Scientist: The target is the Escherichia coli inhibitor of g-type lysozyme. Where does our helical minibinder sit on it?

Target sequence: AGKNVNVEFRKGHSSAQYSGEIKGYDYDTYTFYAKKGQKVHVSISNEGADTYLFGPGIDDSVDLSRYSPELDSHGQYSLPASGKYELRVLQTRNDARKNKTKKYNVDIQIK

Starting binder: SEERRRRILEEFRRFLAKMARKMGDDDFTPEQLRRYFEFFFRRNGIDDEALIRLLYEMFVYHQRRGRDAIDELVRILERFLRQ

Modelled complex:
């Protein structure tokens, strides 16, 4: 089963790094509170793992991968509303169906 | 430059591999894929609409048939970048 982490930033820092492992249909959840207009940037070490954002003002989910057209010219996503957000780390249904395991490091920055 | 060209081609290969994985999900539409293609090329300073459409359509065509065409698409982009 996946883990649930409340994102915490060191004093004077806007980014946090985590390591994890997902298998099958499990996913890891990284939770944070943020205000409308803050910018989120996410990078992940394993190309086979996906990072999707859920939260207020988001109809379904937003792909935060580096290839996503939802990102601005600086690779950031501007949050549409204030509130609680969930960043989920998961794999495709095809990989999940094959019960694959993906290890990853994720960097989460909120400015 | 040769370094820029090599970097773009390497990134394109990784991009196509990622898109192939996304197309394995029933929820990922051709319209969404088109936006990812347009974004990739715009970020790399490539605005040739005919080229972008060709590569997009070739990728979709082969993916629907379960064929891996990544090498072919990379070669087409390489030829364009050498002009």
């Amino acid at each position: 089963a996946g883990k649930n982490v409340n994102v915490e930033f060191r004093k004077g820092h806007s980014s946090a790094q985590y390591s994890g492992e997902i298998k099958g249909y499990d996913y890891d959840t990284y939770t944070f509170y943020a205000k409308k207009g803050q910018k989120v940037h996410v990078s992940i070490s394993n190309e086979g793992a996906d990072t999707y954002l859920f939260g207020p003002g988001i109809d379904d989910s937003v792909d935060l991968s580096r290839y996503s057209p939802e990102l601005d010219s600086h690779g950031q996503y501007s949050l549409p509303a204030s509130g609680k957000y969930e960043l989920r780390v998961l794999q495709t249904r095809n990989d999940a169906r094959k019960n694959k395991t993906k290890k990853y490091n994720v960097d989460i920055q909120i400015k | 430059s040769e370094e820029r060209r090599r970097r773009i081609l390497e990134e394109f290969r990784r991009f196509l591999a990622k898109m192939a994985r996304k197309m394995g999900d029933d929820d990922f539409t051709p319209e969404q894929l088109r936006r990812y293609f347009e974004f990739f090329f715009r970020r790399n300073g490539i605005d040739d609409e005919a080229l972008i459409r060709l590569l997009y359509e070739m990728f979709v065509y082969h993916q629907r048939r379960g064929r891996d065409a990544i090498d072919e698409l990379v070669r087409i982009l390489e030829r364009f970048l050498r002009q």

Colleague: Mostly on loops, around target residues E47, D63 to L71, and T92, with D50 and Y52 in a strand and R93 and N94 in a helix. All structures and effects on binding here are computational predictions, and none is measured.

Scientist: Call the best binder so far the parent sequence. What comes of K to F at position 18, K to R at position 22 and G to Q at position 24, in its first helix?

Colleague: Together they are expected to enhance affinity greatly, and all are carried forward. Binder F18 gives up lysine's salt bridge to target D50 and lies against S65 and Y67. Binder R22 bridges both target D50 and D63, as its broad guanidinium group allows, while binder Q24 hydrogen-bonds to target N94. No single edit can take the credit.

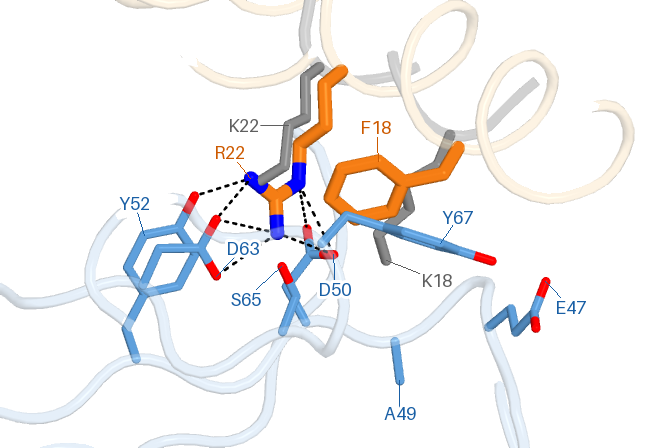
K to F at position 18 and K to R at position 22, with old side chains gray, new ones orange, and target residues including D50, D63 and Y67 blue. The close-ups each come from a single predicted structure, whose polar contacts are dashed; the description keeps to bonds found in a majority of the models.

Scientist: And Y to L at position 36, in the second helix?

Colleague: The calculation strongly disfavors it. The tyrosine hydrogen-bonds to target D63 and covers Y67, S68 and P69, whereas leucine reaches only P69. Both ring and hydroxyl probably matter.

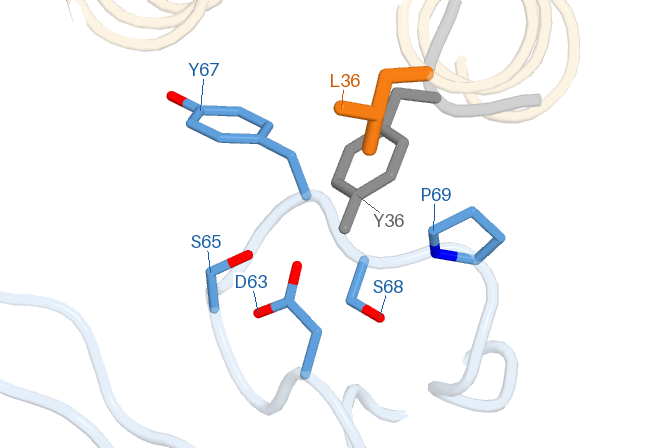
Y to L at position 36, beside target D63, Y67 and P69.

Scientist: What about F to I at position 18?

Colleague: It ranks about the same, so F18 stays. Isoleucine trades target S65 for E47 but still touches Y67, suggesting that a nonaromatic hydrophobic group can serve here.

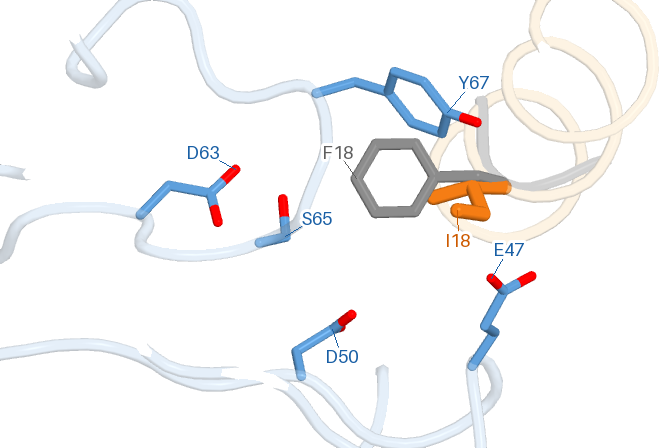
F to I at position 18, near target E47, S65 and Y67.

Scientist: Suppose we combine F to K at position 15, R to K at position 21 and R to D at position 43.

Colleague: That design comes out far behind in the prediction. In the parent sequence, F15 rests on target Y67, binder R21 pairs with target D50, and binder R43 hydrogen-bonds to the backbone of target R66. The edited binder cannot be placed reliably, so its contacts are unknown, and the blame cannot be divided.

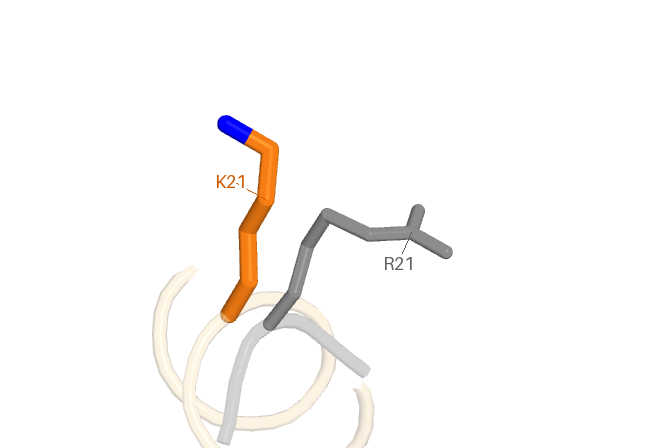
R to K at position 21, with the old binder laid onto the new pose.

Scientist: How does Q to N at position 24 fare?

Colleague: It ranks slightly worse. Asparagine still touches target N94 but loses the hydrogen bond, plausibly because it is one carbon shorter.

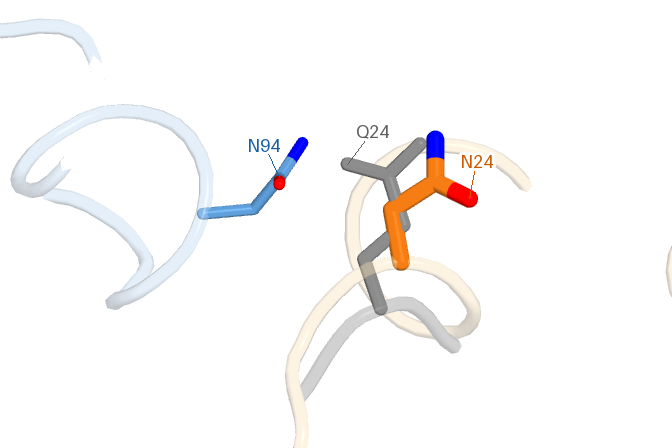
Q to N at position 24, beside target N94.

Scientist: And D to Q at position 25, in the adjoining loop?

Colleague: The prediction is essentially unchanged, and D25 remains. Both residues touch target T92 and make a backbone-mediated hydrogen bond with R93, so the negative charge appears dispensable.

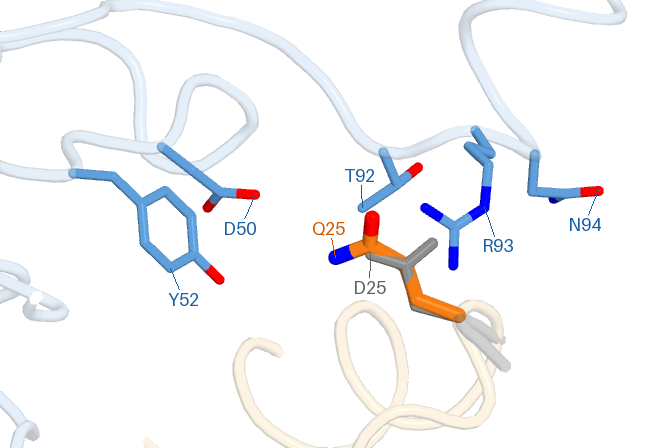
D to Q at position 25, near target T92, R93 and N94.

Scientist: What does L to A at position 33 do?

Colleague: It is predicted to be advantageous and joins the parent sequence. Neither residue at this second-helix position keeps contact with the target. Elsewhere, binder D26 gains a salt bridge to target R93, and binder R22 settles against target D50. The effect may be indirect, since local contacts don't explain it.

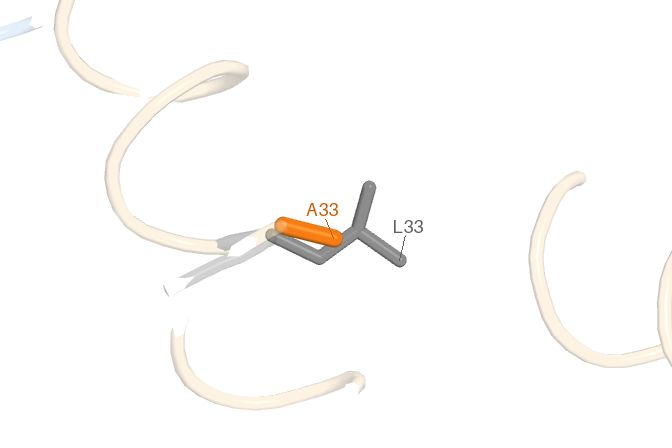
L to A at position 33, with no target residue close enough to draw.

Scientist: How about R to S at position 14, R to K at position 22 and F to A at position 39?

Colleague: The design ranks about level and is not kept. Serine removes a positive charge close to target R66, and binder K22 retains the salt bridges to target D50 and D63. In the second helix, binder A39 keeps target P69 but loses Y67, S68 and L71. Reduced repulsion might offset lost packing, or each edit might matter little.

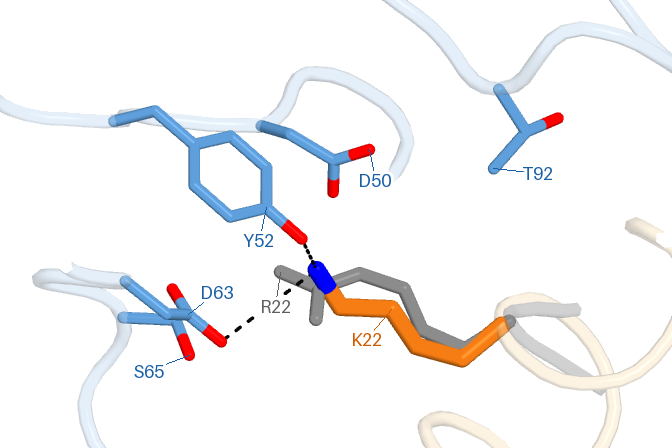
R to K at position 22, near target D50, Y52 and D63.

Scientist: What happens with F to W at position 15?

Colleague: It is expected to reduce affinity sharply. Either ring lies against target Y67, but with tryptophan, binder E11 loses its hydrogen bond to that tyrosine, and the contacts of binder D26 with target R93 and binder F39 with target L71 disappear. The larger ring may shift how the binder sits.

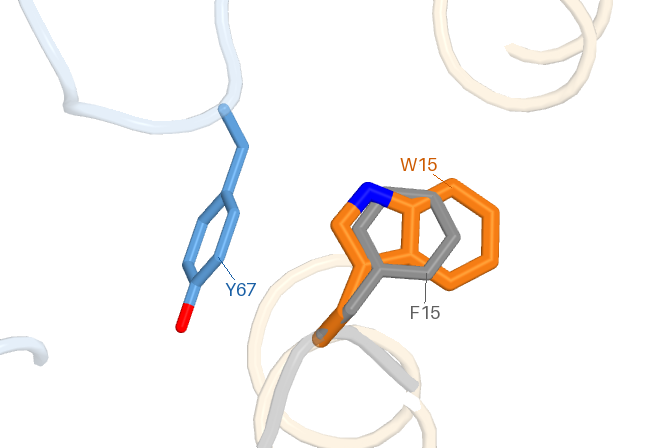
F to W at position 15, beside target Y67.

Scientist: And E to D at position 11, a helical turn away?

Colleague: That comes out slightly ahead in the prediction and is carried forward. Aspartate preserves the salt bridge to target R66 and the hydrogen bond to Y67, and now also nestles against that tyrosine. The shorter acid seems to fit a little more snugly.

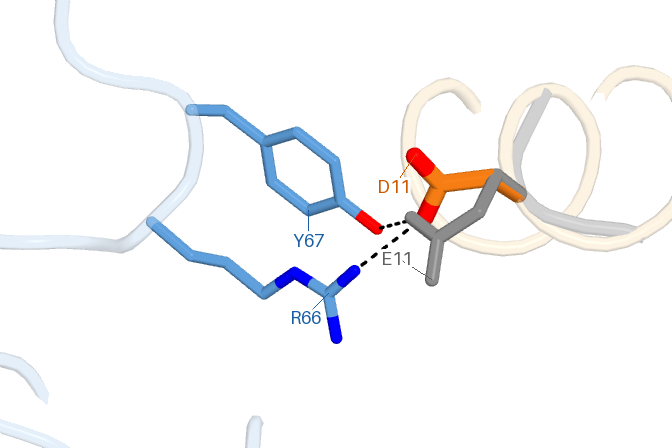
E to D at position 11, near target R66 and Y67.

Scientist: What about R to V at position 35, in the second helix?

Colleague: It is predicted to be tolerated, without gain, so R35 stays. Both side chains touch target P69, a contact that presumably needs only some hydrocarbon surface.

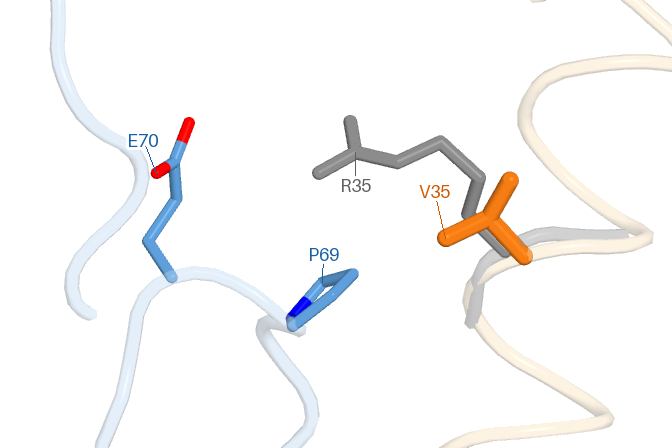
R to V at position 35, beside target P69 and E70.

Scientist: Take L to A at position 9, F to I at position 18 and F to A at position 39 together.

Colleague: The calculation has no real preference, and the parent sequence stands. Position 9, in the first helix, has no lasting target contact either way. Binder I18 again meets target E47 and Y67, while binder A39 reaches only target P69. Binder R14 is still present, so tolerating A39 apparently doesn't depend on removing that charge.

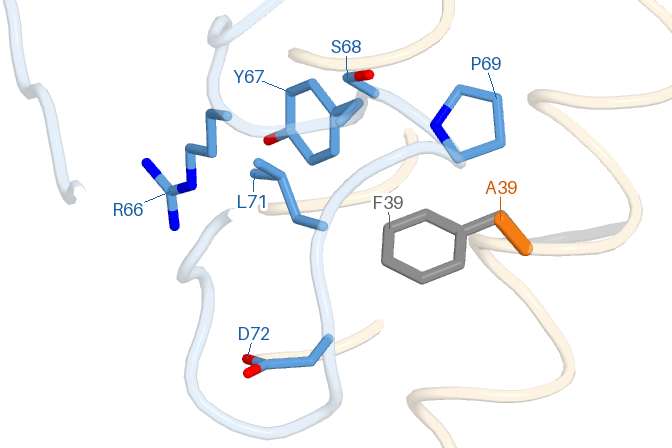
F to A at position 39, near target Y67, S68, P69 and L71.

Scientist: And F to M at position 18, F to A at position 39 and R to K at position 43?

Colleague: This also ranks about the same and is set aside. Binder M18 keeps target Y67 but loses S65, and binder A39 again touches just target P69. Binder K43 hydrogen-bonds to the target backbone at R66, as arginine does, and adds S68. Either basic side chain seems a workable donor.

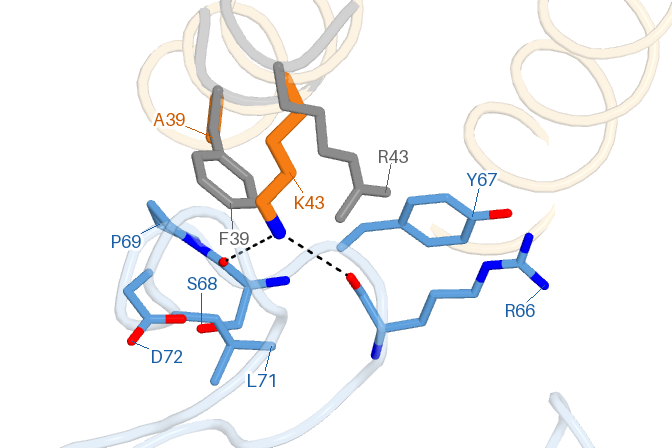
F to A at position 39 and R to K at position 43, near target R66, S68 and P69.

Scientist: How does D to S at position 25 compare?

Colleague: It is disfavored by the calculation. Serine keeps the hydrogen bonds to the backbone of target R93 and N94 but no longer rests against R93, and binder R22 and Q24 lose packing too. Since glutamine is tolerated here, smaller size is a likelier cause than lost charge.

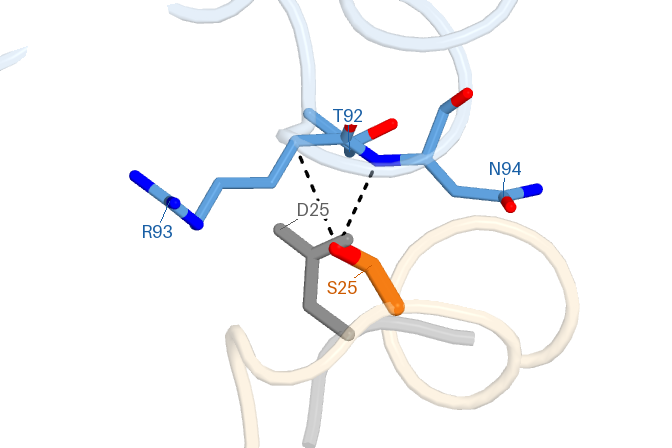
D to S at position 25, beside target T92, R93 and N94.

Scientist: And F to G at position 15?

Colleague: That is predicted to be damaging. Glycine hardly reaches target Y67, and binder D11 loses its hold on the same tyrosine. Glycine may also loosen the helix. With tryptophan disfavored as well, this spot appears to suit a ring of phenylalanine's size.

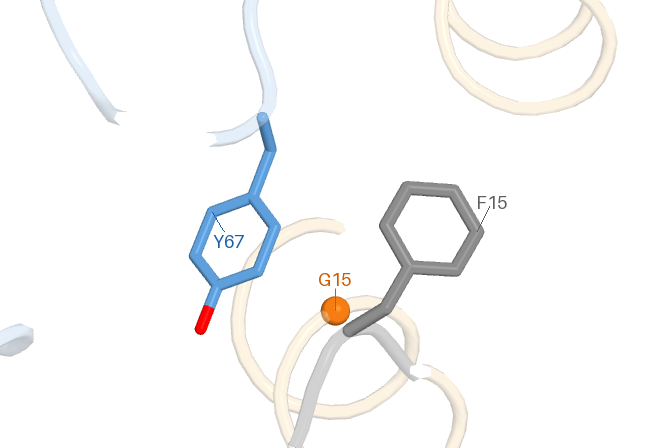
F to G at position 15, beside target Y67.

Scientist: Which design is best overall?

Colleague: The one carrying D11, F18, R22, Q24 and A33, which ranks far better than the start and has a confidently predicted interface: SEERRRRILEDFRRFLAFMARRMQDDDFTPEQARRYFEFFFRRNGIDDEALIRLLYEMFVYHQRRGRDAIDELVRILERFLRQ

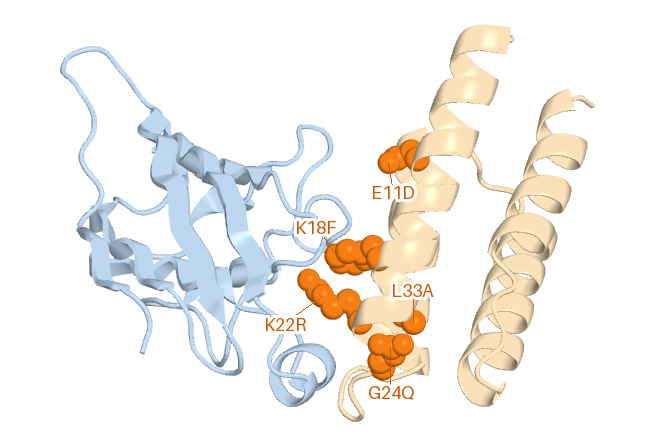
The whole final complex, with the target pale blue, the binder pale orange, and side chains that differ from the start as orange spheres.

Scientist: So what does this target want from a binder?

Colleague: The predictions favor surrounding target Y67 with binder F15, Y36 and a hydrophobic residue at position 18. They also favor complementary charges: an acid at binder position 11, with aspartate slightly preferred, facing target R66, and a base at position 22 spanning target D50 and D63. Along target T92 to N94, they favor glutamine at binder position 24 and aspartate or glutamine at 25.

Binder position 35 is more forgiving, as is 39 within the combinations tried, and alanine is preferred to leucine at 33, away from the interface. The calculations argue against glycine or tryptophan at 15, leucine at 36, serine at 25 and, mildly, asparagine at 24, and against combining K15, K21 and D43.